# Nanobody substitutions against a Rhodobacterales HPt domain-containing protein

The target was an HPt domain-containing protein from Rhodobacterales.

Target sequence: MSLSASKQLPAGLPEVLRAAHDVFINLTTDRILQIEALTVAINKGEDPEPAAREIAQIAHKIAGVAGTLGYPDIGDLARSVEQSLKADILAGAPLQNWSSINPAIEDLLDAMEEVI

Starting nanobody, numbered sequentially along the chain: QVQLVESGGGLVQAGDSLRLSCAASGRGVRLGPMGWFRQALGKEREFVAVIIFINGITYYTDSVKGRFTISRDNAKNTVYLQMNSLKPEDTAVYYCARLLTTDPRYVYSPDDYHYWGQGTQVTVSS

This is the structural model for those sequences.
């Protein structure tokens, strides 16, 4: 079966990174859906601080590898989302900047959809 | 963020066909399963059909198997329900809904769906 993970490697990515690249792509669909479900929960006011923490954790994982695997736009967006969510949590005011963070999450999700 | 809009409902005679459409719009993910539920007067919303976009697998409630077909048009972000051989017991408001997981264990319960349309009335007279 030809999977999304079988897509052509980004230009300039060494062949030795193919396995890591394919794992990243294979996880991307589930991460998109998971992040969107968490934003729905936040928008409904349903347990929003744990949801924000989970988005930050997923974004952290994406940011840690995306640039190295040939997706610097995704990596940069994920890092920004992670940092903004964690800063609000650390300040004791989770989601105080949700009006700017939510659109940034949508930008991240749009970029992720482009590669699957 | 995602908006779902149903269309294609109406009044028909038993044995007729109708095709319902569900157009998804707005900023959001288009990868989750999309399904149809229906609610007859005085009853709870019940599962009709779902398509899982990633693999194209479909599920149907027993009373519509062989008569209804769910399909998709990814280019238009639209899901269809082709309803053939309609019966008076198919009379209901039909709702489009979107699920944000590909796990088929969650496709049957309306409580697990994240987005809902406004509904379109289907009335089948004898």
């Amino acid at each position: 079966m030809s999977l999304s993970a079988s897509k052509q490697l980004p230009a300039g990515l060494p062949e030795v990174l193919r396995a890591a690249h394919d794992v990243f792509i294979n996880l991307t669909t589930d991460r998109i859906l998971q992040i969107e479900a968490l934003t729905v929960a936040i928008n409904k006011g349903e347990d929003p601080e744990p949801a924000a923490r989970e988005i930050a954790q997923i974004a952290h994982k994406i940011a840690g590898v995306a640039g190295t695997l040939g997706y610097p736009d995704i990596g940069d967006l994920a890092r920004s989302v992670e940092q903004s969510l964690k800063a609000d949590i650390l300040a004791g005011a989770p989601l105080q900047n949700w009006s700017s963070i939510n659109p940034a999450i949508e930008d991240l999700l749009d970029a992720m959809e482009e590669v699957i | 963020q995602v908006q779902l809009v149903e269309s294609g409902g109406g009044l028909v005679q038993a044995g007729d066909s109708l095709r319902l459409s569900c157009a998804a719009s707005g900023r959001g993910v288009r990868l989750g399963p999309m399904g149809w539920f229906r609610q007859a007067l005085g009853k709870e919303r019940e599962f009709v059909a779902v398509i899982i976009f990633i693999n194209g697998i479909t599920y149907y409630t027993d009373s519509v198997k062989g008569r209804f077909t769910i399909s998709r048009d990814n280019a238009k972000n639209t899901v269809y329900l082709q309803m053939n051989s309609l019966k008076p017991e198919d009379t209901a408001v039909y709702y489009c809904a979107r699920l944000l997981t590909t796990d088929p264990r969650y496709v049957y319960s309306p409580d697990d769906y994240h987005y809902w349309g406004q509904g379109t009335q289907v009335t089948v007279s004898s």

All structures and outcomes here came from computational prediction rather than measurement, and real binding may differ.

## Trial 1: G28K and T102V

The binder's Gly28, in CDR1, grazed target Glu36 and Glu113, while Thr102, in CDR3, grazed target Asp30 and Leu33. Together, G28K and T102V were predicted to strengthen binding, and the variant became the working design.

Both new side chains made only faint contact. However, binder Arg27 exchanged a salt bridge to target Asp107 for one to Glu113, and binder Arg30 traded its Glu113 bridge for a hydrogen bond to the target's Ile116 backbone. The benefit may have been indirect.

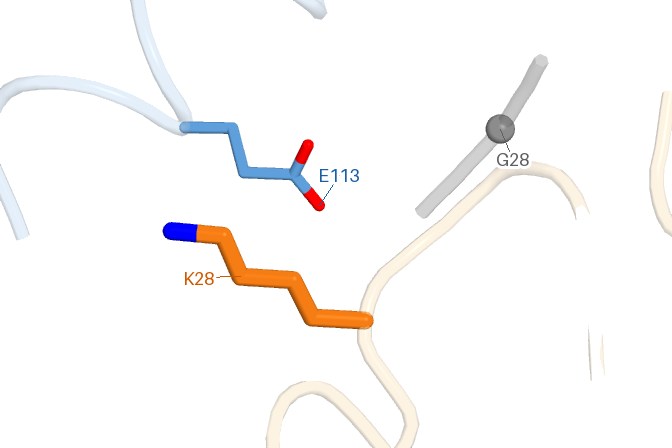
G28K near target Glu113, with the old binder laid onto the new pose (old side chain gray, new orange, target residues blue). Dashes in these pictures mark polar contacts in a single prediction; the text counts only contacts that most of the models share.

## Trial 2: N55L and V102T

Binder Asn55, in CDR2, had no stable target contact, and Val102 brushed target Asp30 and Leu33. The computed effect of N55L with V102T was unfavorable, and the pair was dropped.

Leu55 remained out of contact, while Thr102 hydrogen-bonded to target Asp30. These contacts did not explain the decline.

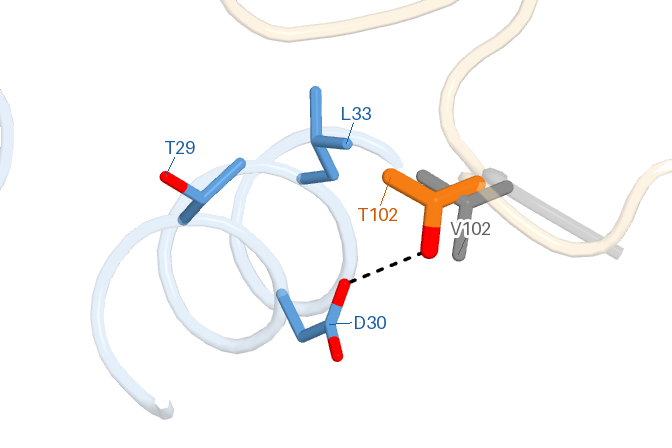
V102T beside target Thr29, Asp30 and Leu33.

## Trial 3: K28R and L100I

Binder Lys28 just reached target Glu113, and Leu100, in CDR3, rested against target Glu36 and Ala37. The K28R/L100I variant was predicted to perform worse than the working design and was set aside.

Arg28 formed salt bridges with target Glu36, Glu106 and Asp110, and Ile100 added contact with target Leu33. Yet binder Arg27 lost its hold on target Leu109 and Glu113. Neighboring arginines may have competed for one acidic patch, although the branched isoleucine could also have been responsible.

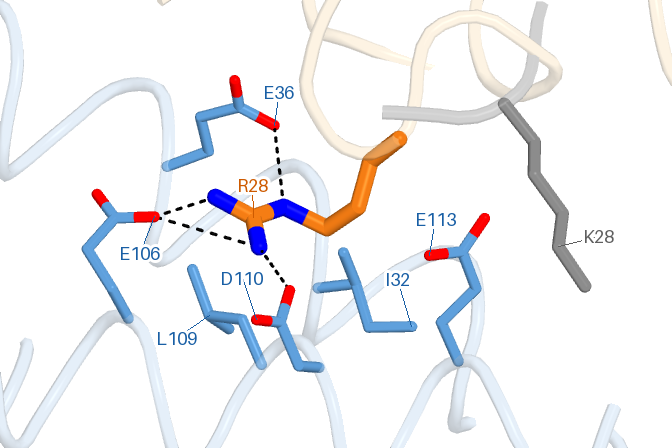
K28R among target Glu36, Glu106, Asp110 and Glu113.

## Trial 4: R27H and N55L

Binder Arg27 formed salt bridges with target Glu106, Asp110 and Glu113, whereas Asn55 had no lasting partner. With R27H and N55L, predicted binding deteriorated sharply, so neither was kept.

The variant could not be placed reliably on the target. Histidine is shorter than arginine and usually neutral, making lost charge pairing a likely cause, though N55L had also featured in an earlier decline.

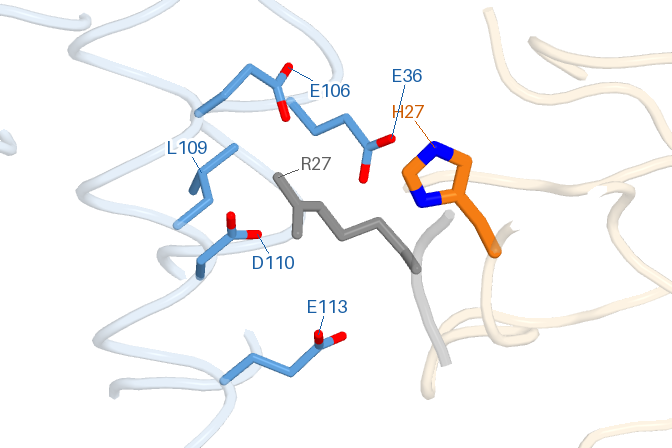
R27H near target Glu106, Asp110 and Glu113, with the variant laid onto the earlier design's pose.

## Trial 5: K28H and I54K

Binder Lys28 only skimmed target Glu113, and Ile54, in CDR2, by then had no consistent contact. K28H and I54K were expected to strengthen binding, and both entered the working design.

His28 lay against target Ile32, Leu109 and Asp110 and hydrogen-bonded to Glu113. Its compact polar ring plausibly suited this mixture of hydrophobic and acidic side chains. Lys54 hydrogen-bonded to the target's Asn26 backbone, so either substitution could have helped.

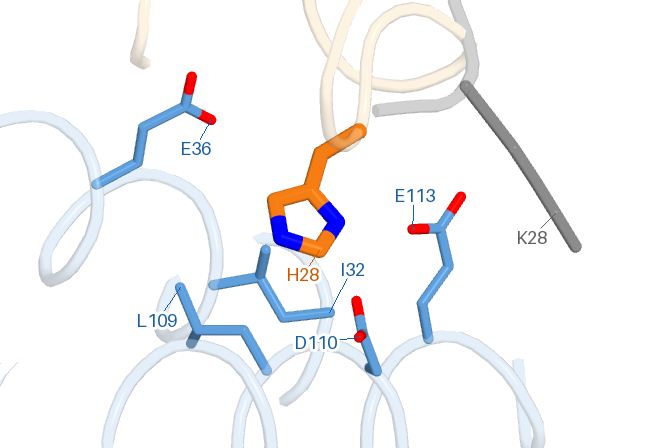
K28H beside target Ile32, Leu109, Asp110 and Glu113.

## Trial 6: L31V and K54W

Binder Leu31, in CDR1, nestled against target Ile32, Glu113 and Ile116, while Lys54 bonded to the target's Asn26 backbone. L31V with K54W proved unfavorable in the prediction and was discarded.

Val31 kept leucine's partners and added target Leu33, but Trp54 merely grazed target Thr29. Binder Arg30 also lost its bond to the target's Ile116 backbone. The missing hydrogen bonds may have outweighed the added packing.

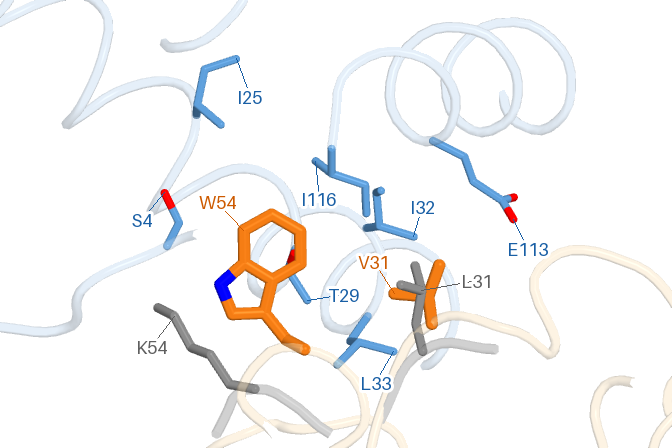
L31V and K54W near target Thr29, Ile32, Leu33 and Ile116.

## Trial 7: L31N and R98L

Binder Leu31 covered target Ile32, Glu113 and Ile116, and Arg98, in CDR3, formed a salt bridge with target Glu36. The L31N/R98L variant was computed to perform far worse than the working design, which stayed in place.

Asn31 scarcely reached target Ile116, and Leu98 found no stable partner. A polar amide was probably a poor match for the isoleucines, while leucine could not replace the charge pairing.

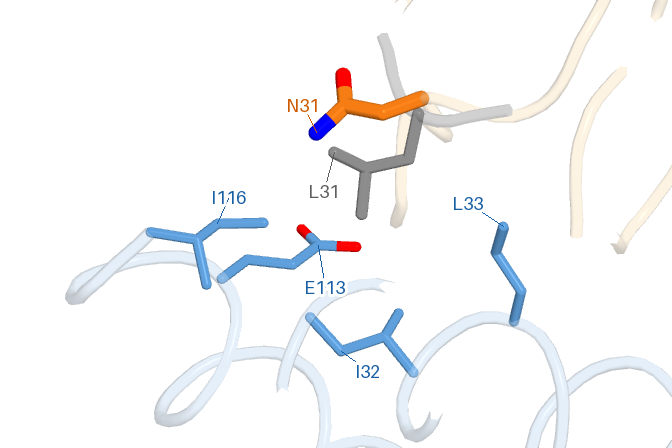
L31N near target Ile32, Glu113 and Ile116.

## Trial 8: V102N and Y115F

Binder Val102 lightly touched target Thr29, Asp30 and Leu33, and Tyr115, in CDR3, hydrogen-bonded to target Glu36. With V102N and Y115F, modelled binding improved, and both were carried forward.

Asn102 hydrogen-bonded to target Asp30, while Phe115, lacking the hydroxyl, only brushed target Glu36 and Val40. Binder Lys54 gained a salt bridge to Asp30, and binder His28 reached Glu36. Thr102 had bonded to Asp30 in a poorer variant, so the wider rearrangement may have mattered more than that bond alone.

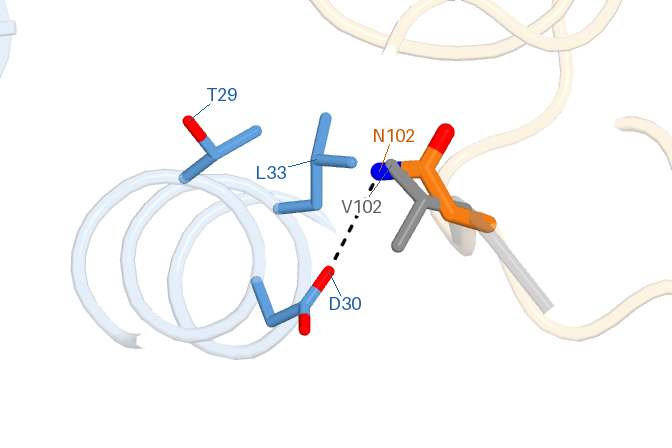
V102N beside target Thr29, Asp30 and Leu33.

## Trial 9: R27Y and L100Y

Binder Arg27 paired with target Glu106 and Asp110, and Leu100 sat against target Glu36 and Ala37. R27Y and L100Y were predicted to weaken binding greatly and were not retained.

Tyr27 made no sustained contact. Tyr100 kept leucine's partners and added target Leu33, but binder His28 slipped off target Glu36 and Leu109. The loss of positive charge beside the acidic patch was the likeliest cause.

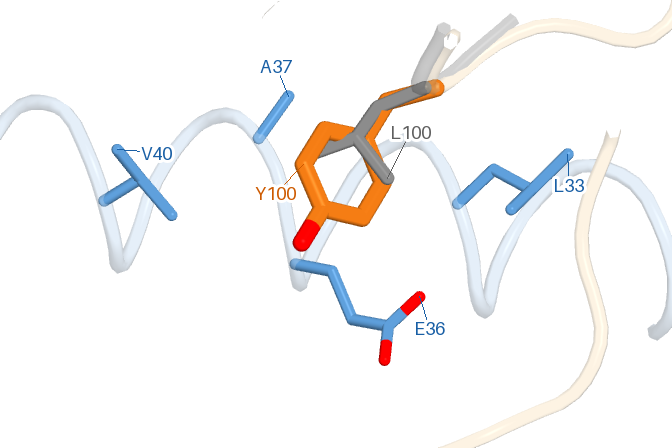
L100Y beside target Leu33, Glu36, Ala37 and Val40.

## Trial 10: G56D and H114D

Binder Gly56, in CDR2, had no regular contact, while His114, in CDR3, leaned on target Ala37. G56D with H114D had essentially no computed effect, and the working design was unchanged.

Asp56 stayed clear of the target, and Asp114 grazed target Val40 and Lys44. Both positions were probably peripheral enough to tolerate a negative charge.

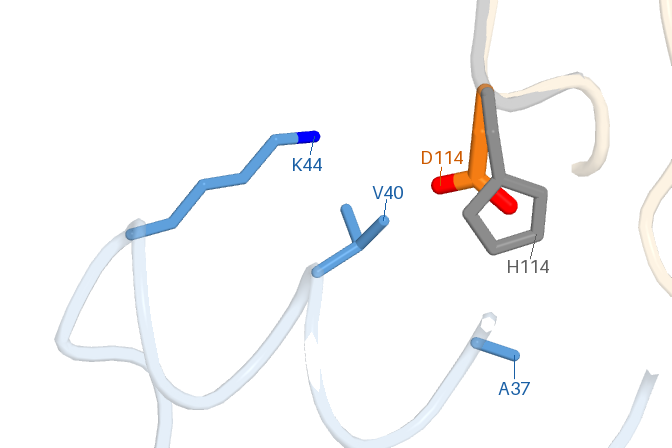
H114D near target Ala37, Val40 and Lys44.

## Trial 11: H28G and R30N

Binder His28 lay against target Ile32, Glu36, Leu109 and Asp110 and hydrogen-bonded to Glu106 and Glu113. Binder Arg30 formed a salt bridge with target Glu113 and bonded to the backbones of Glu113 and Ile116. The H28G/R30N variant was expected to perform much worse than the working design and was dropped.

Gly28 barely met target Glu113, and Asn30 had no stable contact. Glycine offered no side chain for packing, and asparagine presumably lacked the necessary reach and charge.

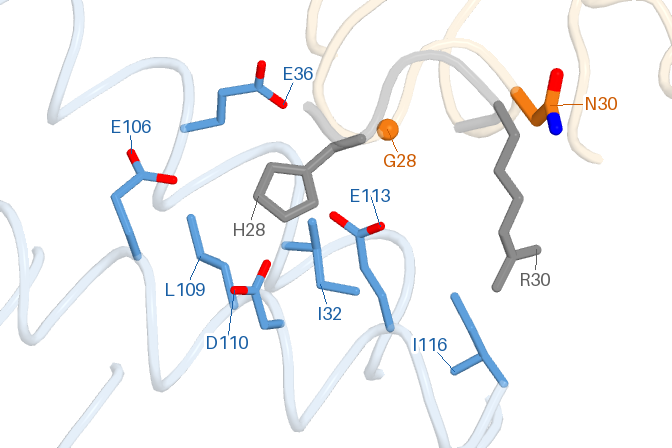
H28G and R30N near target Ile32, Leu109, Glu113 and Ile116.

## Trial 12: R27T and R98S

Binder Arg27 formed salt bridges with target Glu106 and Asp110, as Arg98 did with target Glu36. With R27T and R98S, predicted binding deteriorated severely, and both arginines were retained.

Thr27 only skimmed target Glu106, Ser98 lost contact, and binder Arg30 gave up its bonds to the target backbone. Short, neutral side chains apparently could not stand in for the arginines.

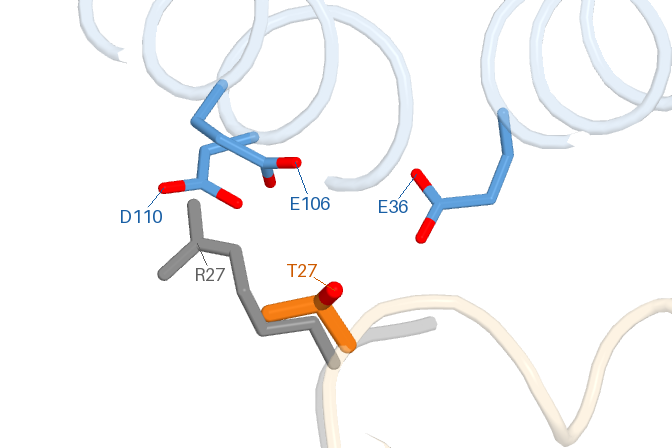
R27T near target Glu36, Glu106 and Asp110.

## Trial 13: N102V and F115I

Binder Asn102 hydrogen-bonded to target Asp30, and Phe115 lightly touched target Glu36 and Val40. N102V and F115I were computed to weaken binding drastically, and neither was adopted.

No dependable binding pose emerged. Val102 had been tolerated earlier alongside Tyr115, which cast suspicion on Ile115. An aromatic ring there may have supported the shape of CDR3, although no trial isolated this.

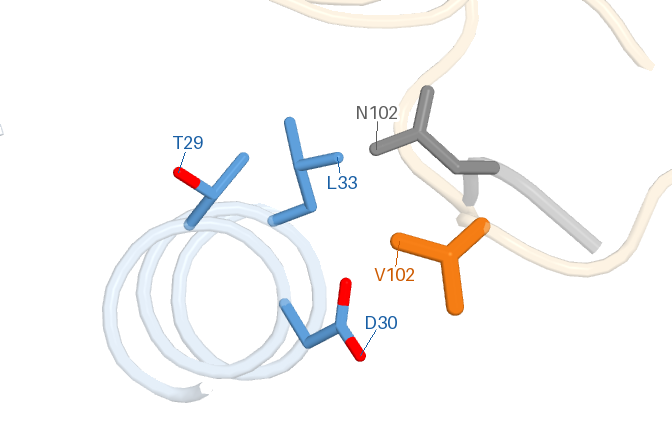
N102V near target Thr29, Asp30 and Leu33.

## Trial 14: N55Y and I57S

Neither binder Asn55 nor Ile57, both in CDR2, made persistent contact with the target. The predicted effect of N55Y with I57S was favorable, and both joined the working design.

The new residues also stayed out of steady contact. Nearby, binder Lys54 gained a hydrogen bond to target Asn26, while binder Phe53 left target Thr29. Any benefit was probably indirect, through the positioning of the loop.

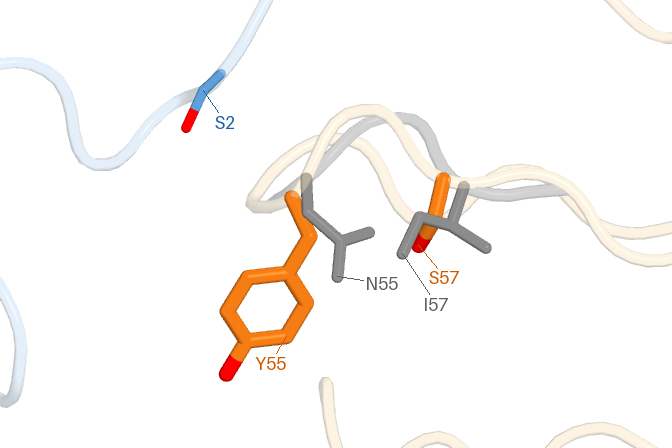
N55Y and I57S, shown with target Ser2.

## Trial 15: H28S and F115Y

Binder His28 touched target Ile32, Glu36, Leu109 and Asp110 and bonded to Glu106 and Glu113, while Phe115 brushed target Glu36 and Val40. The H28S/F115Y variant was predicted to fall far short of the working design and was discarded.

Ser28 made only a backbone hydrogen bond to target Glu113, and binder Arg30 loosened its hold on that residue. Tyr115 regained its bond to target Glu36, which probably could not offset losing the histidine ring.

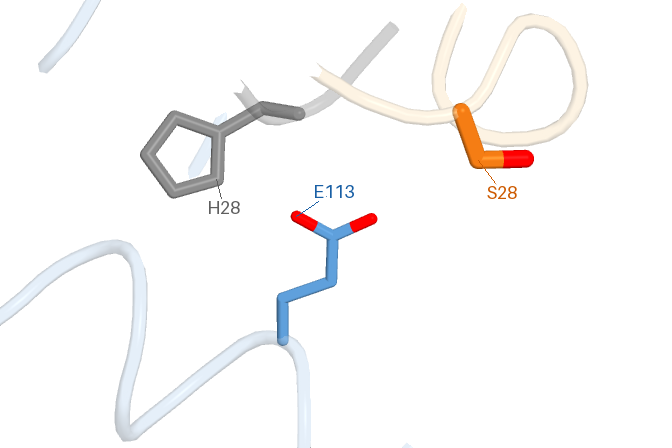
H28S near target Glu113, with the old binder laid onto the new pose.

## Trial 16: K54T and N102Y

Binder Lys54 hydrogen-bonded to target Ser2, Asn26 and Thr29 and formed a salt bridge with target Asp30, to which binder Asn102 also bonded. With K54T and N102Y, expected binding deteriorated steeply, so the working design stood.

Thr54 had no lasting contact, and Tyr102 lay against target Thr29 and Leu33. That packing seemed a poor exchange for the polar network around target Asp30.

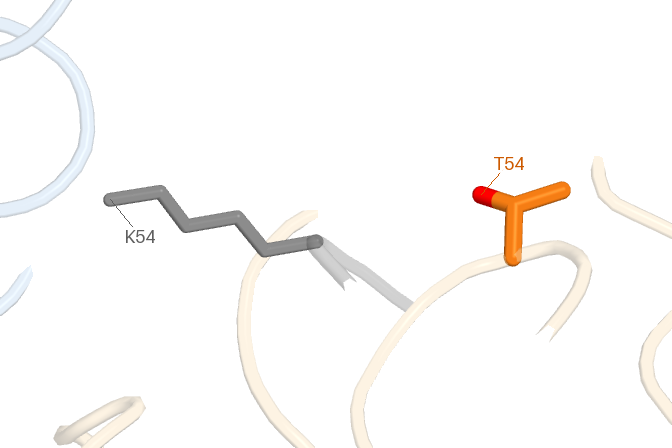
K54T with the old binder laid onto the new pose, with no target residue close enough to be drawn.

## Trial 17: R30L and R98L

Binder Arg30 engaged both the side chain and backbone of target Glu113, and Arg98 paired with target Glu36. R30L and R98L were predicted to weaken binding substantially and were not kept.

Neither leucine found a stable partner, and binder Leu31 lost contact with target Glu113. Hydrocarbon side chains probably left both glutamates without the charge pairing that arginine had supplied.

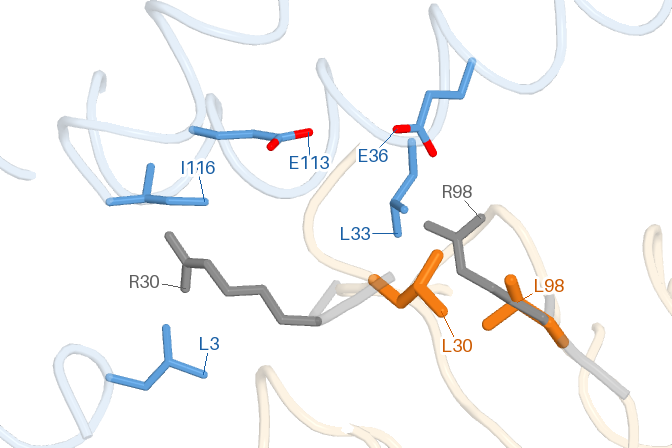
R30L and R98L near target Glu36, Glu113 and Ile116.

## The final design and what the target favored

The best design came from trial 14 and differed from the start by G28H, I54K, N55Y, I57S, T102N and Y115F. It was predicted to bind far better than the starting nanobody, with a confidently modelled interface.

Final sequence: QVQLVESGGGLVQAGDSLRLSCAASGRHVRLGPMGWFRQALGKEREFVAVIIFKYGSTYYTDSVKGRFTISRDNAKNTVYLQMNSLKPEDTAVYYCARLLTNDPRYVYSPDDYHFWGQGTQVTVSS

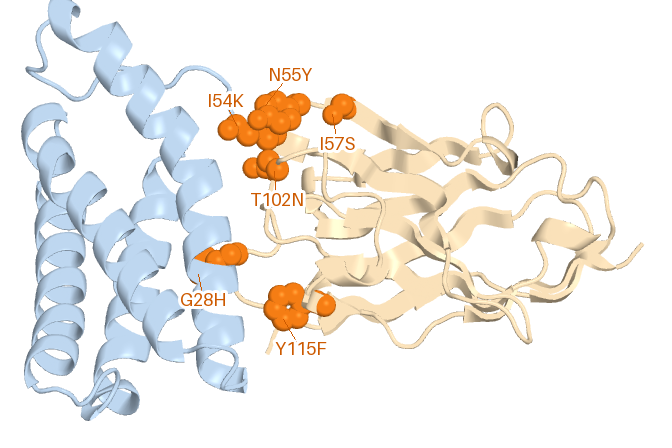
The whole final complex, with the target pale blue, the binder pale orange and the side chains that differ from the start as orange spheres.

Above all, the predictions favored long, positively charged binder side chains facing the target's acidic helices: Arg27 at target Glu106 and Asp110, Arg30 at Glu113, Arg98 at Glu36, and Lys54 at Asp30. They also favored a compact polar ring, His28, against target Ile32 and Leu109, and a hydrogen-bonding amide, Asn102, at target Asp30. Hydrophobic packing came from binder Leu31 on target Ile32 and Ile116, and binder Leu100 on target Glu36 and Ala37. An aromatic residue at binder position 115 appeared preferable, while positions 56 and 114 tolerated aspartate.

The predictions argued against neutralizing those basic residues, shrinking His28 or making position 31 polar. Extra salt bridges did not guarantee improvement, as the Arg28 variant showed. Because every trial paired two substitutions, these preferences for individual positions remained inferences.